Target, a glutathione S-transferase C-terminal domain-containing protein from Gammaproteobacteria: MAFSQTDPNNYLHSQSANALPEMLAMITQFDTEFKGLLERYRCAKRYHEPTLTTDRQACEQYISKLELRLIQHQYLISNHPSLADLALMPFIRQFARVERQWYLQAPYPKLRQWLNHYLQSKMFTKVMAQYPLWLETKQDYIFGHGQ

Starting binder, an antibody Fv: VH: QVQLPESGPRLVKPSETLSLTCSVSGESISGSDYFWTWIRQHPGKGLEWIGNIYSKGRTIYSPSLKTRLTISIDTSKNQFYLRLNSATAADTAVYYCARLVFDDGSDFVIFLGMDVWGQGTTVTVSS VL: DIVMTQSPLSLPVTPGEPASISCRSSQSLLLLNGSSQLDWYLQKPGQSPQLLIYLASNRASGVPDRFSGSGSGTYFTLKISRVEAEDVGVYYCMQQFGFIATFGQGTKVEIK

Here is the predicted structure of the unmutated complex.
């Protein structure tokens, strides 16, 4: 309600009746379902569980839909940034870090471009400036460039 | 009534580029529910998927061919194209184009199959 | 890559008898909605392939009801309840989990 009256960048896409319900449904799905799948995937990697590939595949079903949306438009909902882009970026950042080498070769090139755009933004630069021991995060900084 | 005739040179010399055209008739190539697909079949062998393209020009390629492969689309001509660089005798095959249907309304990426195929065109790579 | 393995590779049949072809994937094809991303295609002699079954069990438009698909996850079966002479050809399973597709080797069905 308040967002529609004070949304100067049109992150809510108030001119499309279906856009906000779609954004909220997607955000809710990630916050409730994907979050749990991602935690299982992260735990499987950390503890070397034999379910690693299956746990990743469960995450990939959500990842694949985001890739499809980015095949269809420049951003997740349309050709303009929306609340969905802002809300989902943290989930994708975490996913991309679980199996870094696999992620760089995975069939999600639009998702990689999309994530790199936000990680190279002012927000990511500010976060990196808060790590005086940059060496601990060096590998996160160079993803998307390859080795 | 949708048809997908393939066309292009039937003989390609080694090291040259294999180039094919798929002409879509009976519908617009710009449909939002479709990917456009290339498949090949080596003599006496099975089917091999090459890659897909969406009408806005975005592509997915087979990992084995990715470094030599370009798929492109021209919506004004209702056509999509295959280019395979540095051809060898191993690229001799029948090449098919196909329409791949997907469910755009689902929460997941769901493909409903390649429901329309071209008649196939034989390309031979030899001196 | 997800490897698709068909069995048998050659299947001689007698008209009127049932036939069965299996397909196994190296990784699960199961979607979170319960469907499996597995297609079956038939290539009759001298023809282009045609879609028979999508999502493991759904017959494509115009496909006779003697064809049925079953299975989930990593193991799938195509059955022909009563083989007809027009059913000869090479049958392929294909996975498309995510964006990368792979075919099985093919099963040649022919009248003995």
């Amino acid at each position: 309600m308040a967002f529609s009256q004070t949304d100067p960048n049109n992150y809510l896409h108030s001119q499309s009746a279906n856009a906000l319900p779609e954004m909220l449904a997607m955000i809710t799905q990630f916050d409730t379902e994907f979050k749990g799948l991602l935690e299982r995937y992260r735990c499987a990697k950390r503890y070397h569980e034999p379910t690693l590939t299956t746990d990743r595949q469960a995450c990939e079903q959500y990842i694949s839909k985001l890739e499809l949306r980015l095949i269809q438009h420049q951003y997740l909902i349309s050709n303009h940034p929306s609340l969905a882009d802002l809300a989902l970026m943290p989930f994708i950042r975490q996913f991309a870090r679980v199996e870094r080498q696999w992620y760089l070769q995975a069939p999600y090139p639009k998702l990689r471009q999309w994530l790199n755009h936000y990680l190279q933004s002012k927000m990511f630069t500010k976060v990196m400036a808060q790590y005086p021991l940059w060496l601990e995060t060096k590998q996160d900084y160079i993803f998307g460039h390859g080795q | 009534q949708v048809q997908l005739p393939e066309s292009g040179p039937r003989l390609v010399k080694p090291s040259e580029t294999l180039s094919l055209t798929c002409s879509v008739s009976g519908e617009s190539i710009s449909g939002s529910d479709y990917f456009w697909t290339w498949i090949r079949q080596h003599p006496g062998k099975g089917l091999e998927w090459i890659g897909n393209i969406y009408s806005k020009g975005r592509t997915i390629y087979s990992p084995s061919l990715k470094t030599r492969l370009t798929i492109s689309i021209d919506t004004s001509k209702n056509q999509f194209y295959l280019r395979l660089n540095s051809a060898t005798a191993a690229d001799t095959a029948v090449y098919y184009c196909a329409r791949l249907v997907f469910d755009d309304g689902s929460d997941f990426v769901i493909f409903l199959g390649m429901d329309v195929w071209g008649q196939g065109t034989t390309v031979t790579v030899s001196s | 890559d997800i490897v698709m393995t068909q069995s048998p590779l050659s299947l001689p049949v007698t008209p009127g008898e049932p036939a069965s072809i299996s397909c196994r994937s190296s990784q699960s094809l199961l979607l979170l909605n319960g469907s499996s991303q597995l297609d079956w295609y038939l290539q009759k002699p001298g023809q282009s392939p045609q879609l028979l079954i999508y999502l493991a069990s759904n017959r494509a438009s115009g496909v006779p009801d003697r064809f049925s698909g079953s299975g989930s996850g990593t193991y799938f079966t195509l059955k022909i309840s009563r083989v007809e002479a027009e059913d000869v050809g090479v049958y392929y399973c294909m996975q498309q989990f995510g964006f990368i597709a792979t075919f099985g080797q093919g099963t040649k069905v022919e009248i003995k």

The site lay mainly along the target helix from Q57 to Q72, where L68 and I71 offered a hydrophobic patch among polar neighbours. It also took in Q29 and the stretch from P107 to K110. Below, H: and L: mark the binder's heavy and light chains, each numbered sequentially, and residues without a prefix belong to the target.

All structures and outcomes were computed, and none was measured at the bench. Each round was built on and compared with the best design so far, called the template.

## Round 1: H:F102Y and H:F108I

Both mutations fell in CDR-H3, where H:F102 had rested against L68 and H:F108 against Q61 and Y62. Predicted binding dropped sharply, and the template stayed.

The variant could not be placed reliably on the target. An added hydroxyl near L68 or the loss of a ring beside Y62 could have been responsible, but the two were not separated.

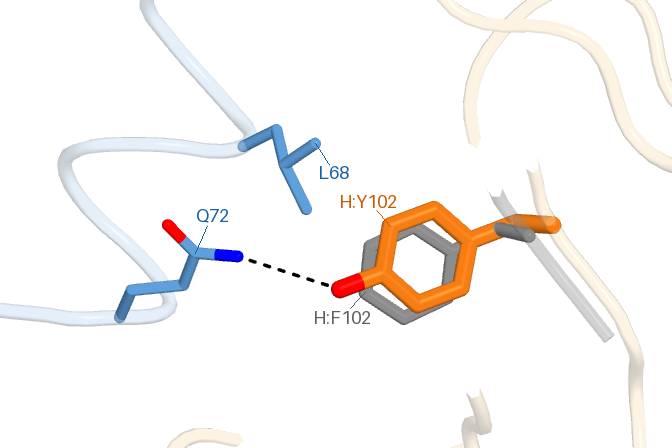
H:F102Y near L68 and Q72, with the old side chain in gray, the new one in orange and target residues in blue. In every panel, a dashed line is a polar contact in that particular model; the description keeps to bonds found in a majority of the models.

## Round 2: H:S106P

H:S106, in CDR-H3, had made a backbone hydrogen bond to K65. The proline variant was predicted to stick about as well as the template and was not adopted.

Proline, which has no backbone NH, only grazed K65, and H:D104 lost its hydrogen bonds to K65 and Q72. However, the H:G105 backbone picked up K65 and H:D104 settled against L68, so the loop seemed able to compensate.

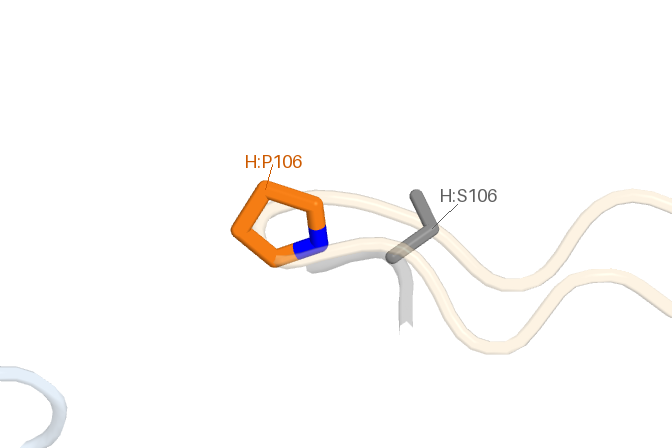
H:S106P, with no target residue near enough to be drawn.

## Round 3: L:L31Q

L:L31, in CDR-L1, had lain against Q61. The prediction for glutamine was a large regression, and it was discarded.

No trustworthy pose emerged. Although Q61 is polar, its methylene groups offer a surface for nonpolar packing, which leucine probably used better. Leucine may also have supported the loop's shape.

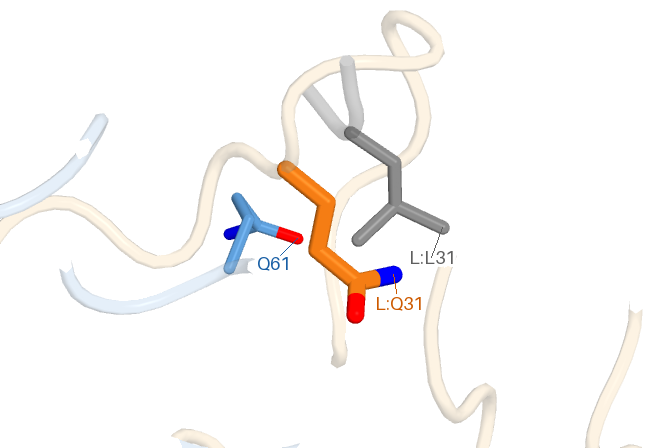
L:L31Q beside Q61.

## Round 4: H:I60V and L:F99Y

H:I60, in CDR-H2, had touched I71, while L:F99, in CDR-L3, had nestled among S64, E67, L68, I71 and Y108. Modelled binding fell steeply with the pair, so neither was kept.

The binding pose became uncertain. The tyrosine hydroxyl may have been hard to fit into such an enclosed spot, though the shorter valine could also have contributed.

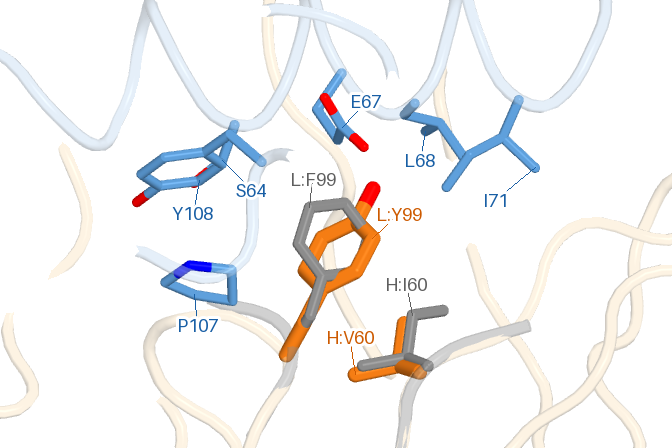
L:F99Y and H:I60V overlaid on the template's pose, with S64, E67, L68, I71, P107 and Y108.

## Round 5: H:F35T and L:L31E

H:F35, in CDR-H1, had covered L68 and I71, and L:L31 had its contact with Q61. The double mutant was expected to bind far worse than the template and was dropped.

Again there was no reliable pose to inspect. Polar side chains had replaced hydrophobic ones in two separate places, and either could have caused the loss.

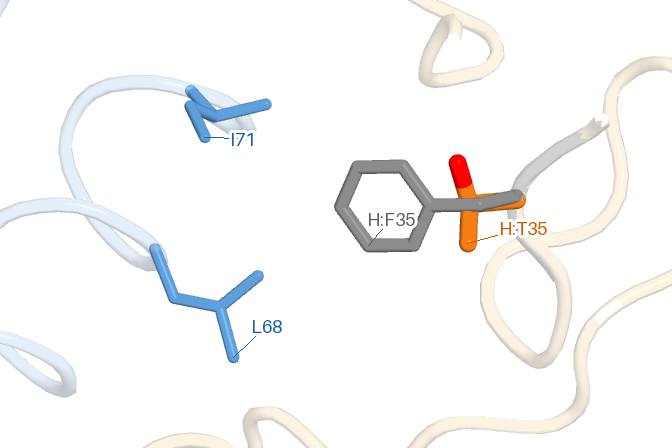
H:F35T overlaid on the template's pose, near L68 and I71.

## Round 6: L:L31S and L:F97N

L:L31 and the CDR-L3 residue L:F97 had both leaned on Q61, with L:F97 also reaching Q57. The computed result was a large step back, leaving the template unchanged.

The model found no convincing placement. Every polar replacement of L:L31 had now come with a large predicted loss, consistent with a need for nonpolar bulk there. The effect of L:F97N itself remained unknown.

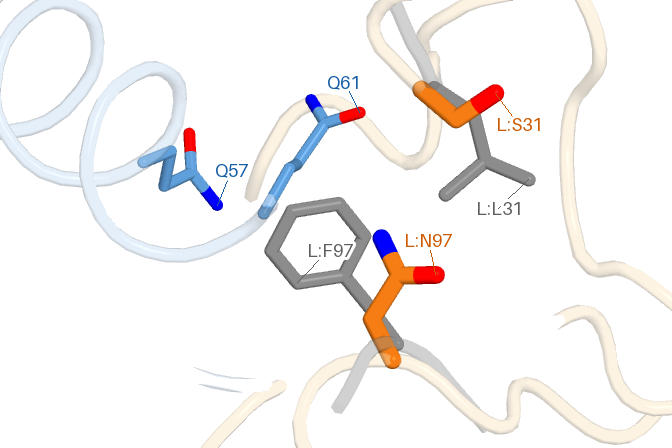
L:F97N and L:L31S overlaid on the template's pose, beside Q57 and Q61.

## Round 7: L:G98N

L:G98, in CDR-L3, had only brushed S64. With asparagine, predicted binding rose, and this variant became the template.

The new side chain packed against P107, while H:R58 lost a hydrogen bond to the H73 backbone. Asparagine likely filled space that glycine had left empty, and it is comparatively tolerant of the backbone angles glycine often adopts.

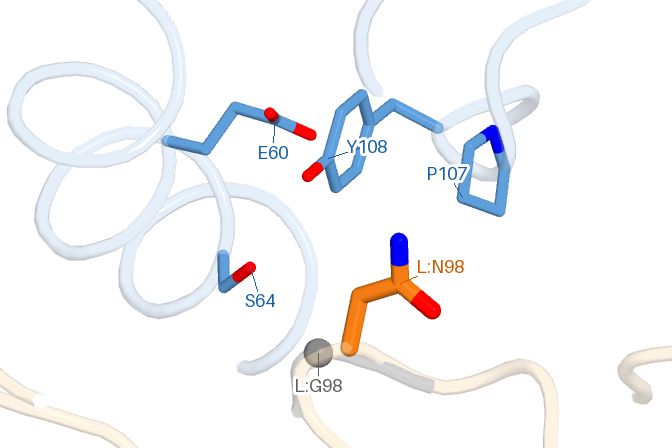
L:G98N among E60, S64, P107 and Y108.

## Round 8: H:D107S

H:D107, in CDR-H3, had hydrogen-bonded to Q29 in the starting design but by now made only glancing contact with Q29 and K65. The serine variant was modelled as sticking better than the template and replaced it.

Serine restored a hydrogen bond to Q29, although H:I60 slipped off I71. A small neutral hydroxyl probably suited this spot because it is cheaper to desolvate than a carboxylate without a firm partner.

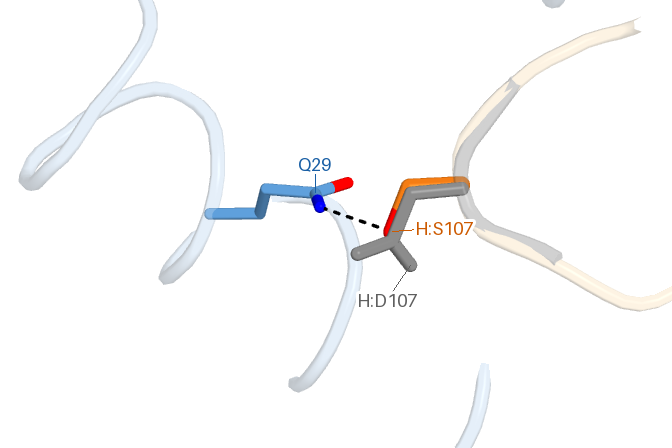
H:D107S next to Q29.

## Round 9: H:F35T

This mutation was now tried alone, again removing the ring that lay over L68 and I71. The prediction was a large regression, and phenylalanine stayed.

Threonine made no lasting contact with the target. H:Y54 shifted its packing from Q72 to L68, and H:D104 lost its hydrogen bond to Q72. Threonine was apparently too short to cover the patch, which may also have been enough to explain round 5.

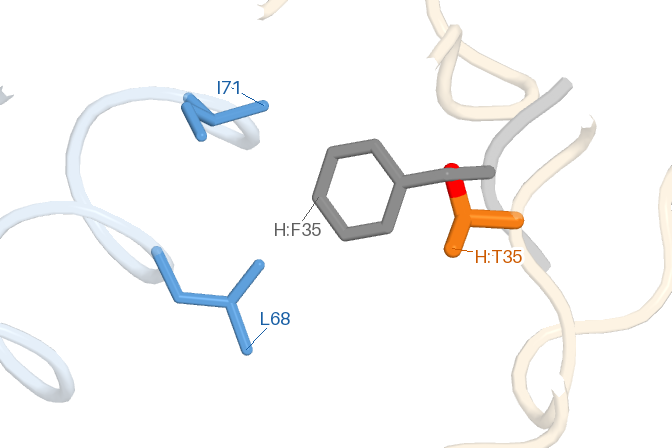
H:F35T facing L68 and I71.

## Round 10: H:D104Y and L:I100V

H:D104, in CDR-H3, had hydrogen-bonded to Q72 and, through its backbone, to K65, while touching L68. L:I100, in CDR-L3, had rested on P107. Binding dropped in the model, and the pair was set aside.

Tyrosine lay against K65, L68 and Q72 without the hydrogen bonds, and valine still reached P107. Elsewhere, H:F108 left Y62 and L:F99 left I71. The bulky tyrosine may have nudged the interface out of position, but valine's share could not be excluded.

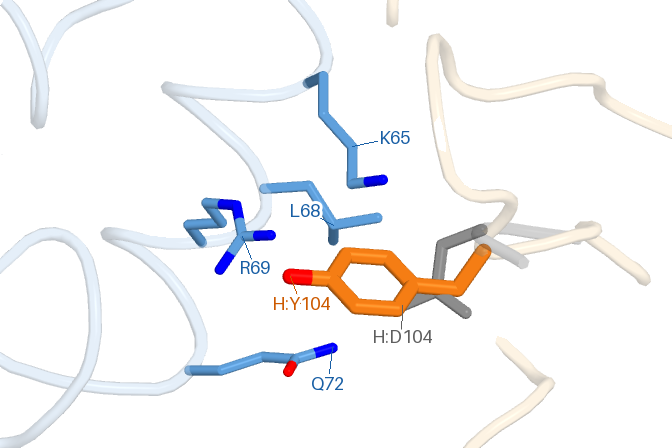
H:D104Y with K65, L68, R69 and Q72.

## Round 11: L:L32K

L:L32, in CDR-L1, had packed against Q61 and Y62 and made a backbone hydrogen bond to Q61. The lysine variant was predicted to stick far worse and was not carried forward.

Its position on the target was unresolved. Lysine would have brought a charge into a largely nonpolar corner near L37, A58 and Y62, a plausible cause of the loss.

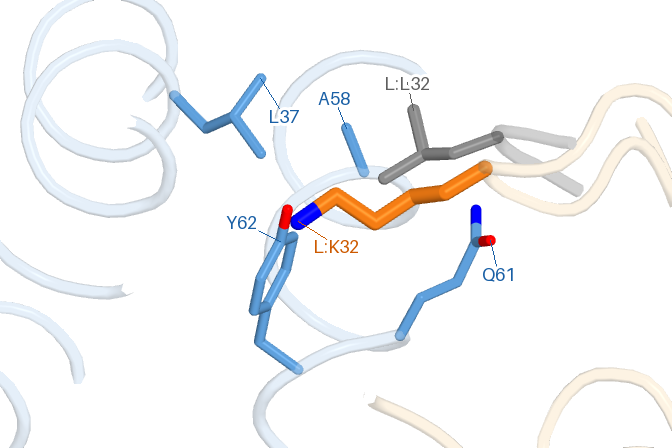
L:L32K overlaid on the template's pose, with L37, A58, Q61 and Y62.

## Round 12: L:F99K

L:F99 still sat between the helix residues S64, E67, L68 and I71 and the loop residue Y108. Lysine there was computed to be a major regression, and the template stood.

No dependable pose was obtained. Any attraction to E67 presumably could not repay the loss of a broad ring and the burial of a charge.

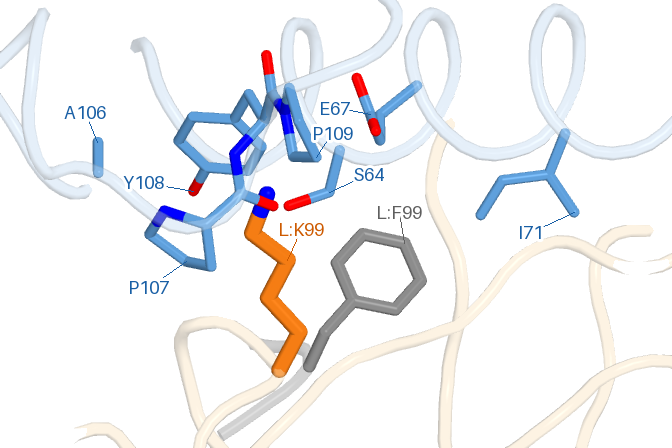
L:F99K overlaid on the template's pose, with S64, E67, I71 and the A106 to P109 loop.

## Round 13: L:S28T and L:I100R

L:S28, in CDR-L1, had made a backbone hydrogen bond to Q57, and L:I100 had contacted P107. Predicted binding increased, and both mutations entered the template.

Threonine preserved the bond to Q57. Arginine kept the packing on P107 and added a hydrogen bond to the Q105 backbone, while H:I60 gained contact with P109. Arginine's long stem and hydrogen-bonding tip made it the likelier contributor, though neither mutation was tested alone.

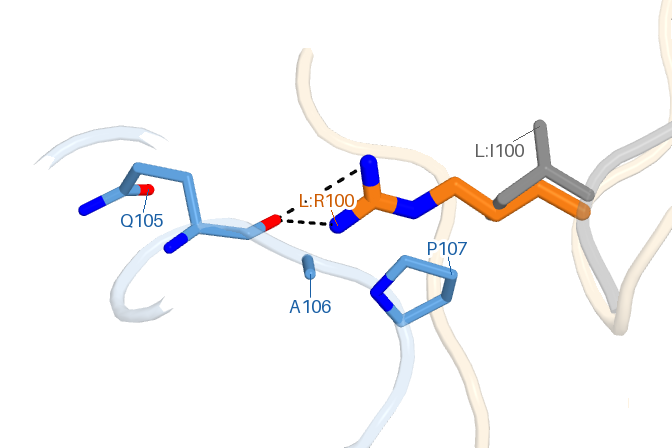
L:I100R alongside Q105, A106 and P107.

## Round 14: H:R58M and H:S106Q

H:R58, in CDR-H2, had hydrogen-bonded to the L70 backbone and packed on I71 and K110, despite sharing the lysine's charge. H:S106 had its backbone bond to K65. The variant was expected to bind worse than the template and was rejected.

Methionine touched E67 and I71 but could not bond to L70, and glutamine hardly reached K65. H:G105 took over the backbone bond and H:D104 formed a salt bridge with K65, but H:F35 left I71 and H:I60 left P109. Since proline had been tolerated in place of H:S106, losing the arginine was the stronger suspect.

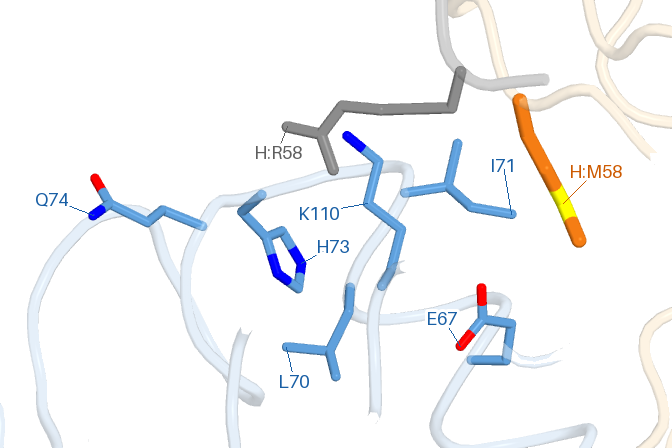
H:R58M with E67, L70, I71, H73, Q74 and K110.

## Round 15: H:R58L and H:I60L

H:R58 was still anchored to the L70 backbone, and H:I60 lay on P107 and P109. The pair came out as a predicted regression and was not kept.

H:L60 retained both proline contacts, whereas H:L58 touched only K110. The H:D104 salt bridge to K65 reappeared, and the framework residue H:K66 moved away from the similarly charged R112. Together with round 14, this suggested that arginine's hydrogen bond was worth more than relief from charge repulsion, although H:R58 was never mutated alone.

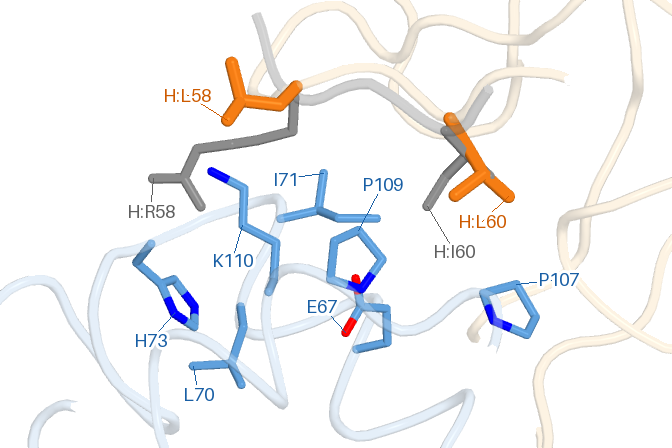
H:R58L and H:I60L with L70, I71, P107, P109 and K110.

## Round 16: H:F102M

H:F102 had continued to press against L68. Modelled binding declined with methionine, so the template was retained.

Methionine still touched L68, but H:D104 lost its hydrogen bonds to K65 and Q72, and L:F97 lost contact with E60. New hydrogen bonds from H:Y54 to Q72 and from the L:L30 backbone to Q61 did not make up the difference. The rigid ring may have braced CDR-H3 better than a flexible chain.

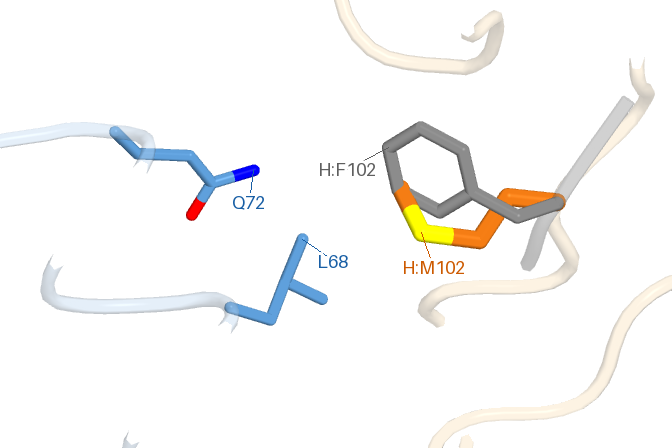
H:F102M near L68 and Q72.

## What the target wanted

The best design came from round 13. It carried H:D107S, L:S28T, L:G98N and L:I100R and was predicted to bind far better than the starting Fv, with a confidently modelled interface.

Final sequence: VH: QVQLPESGPRLVKPSETLSLTCSVSGESISGSDYFWTWIRQHPGKGLEWIGNIYSKGRTIYSPSLKTRLTISIDTSKNQFYLRLNSATAADTAVYYCARLVFDDGSSFVIFLGMDVWGQGTTVTVSS VL: DIVMTQSPLSLPVTPGEPASISCRSSQTLLLLNGSSQLDWYLQKPGQSPQLLIYLASNRASGVPDRFSGSGSGTYFTLKISRVEAEDVGVYYCMQQFNFRATFGQGTKVEIK

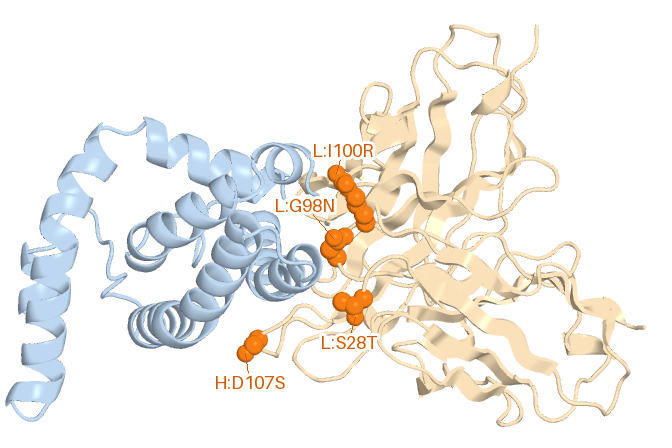
The final complex, with the target in pale blue, the binder in pale orange and the side chains that differ from the start as orange spheres.

The predictions favoured a hydrophobic core: phenylalanines at H:35, H:102 and L:99 around L68 and I71, and leucines at L:31 and L:32 against Q61 and Y62. H:F108 and L:F97 also packed there, but were only mutated in pairs.

At the rim, they favoured side chains that reached a specific partner: asparagine at L:98 against P107 and serine at H:107 for Q29. With less certainty, they also favoured arginines at L:100 and H:58 for the Q105 and L70 backbones, and aspartate at H:104 for Q72.

They argued against shrinking the core residues or making them polar or charged, and against trading rim hydrogen bonds for packing alone.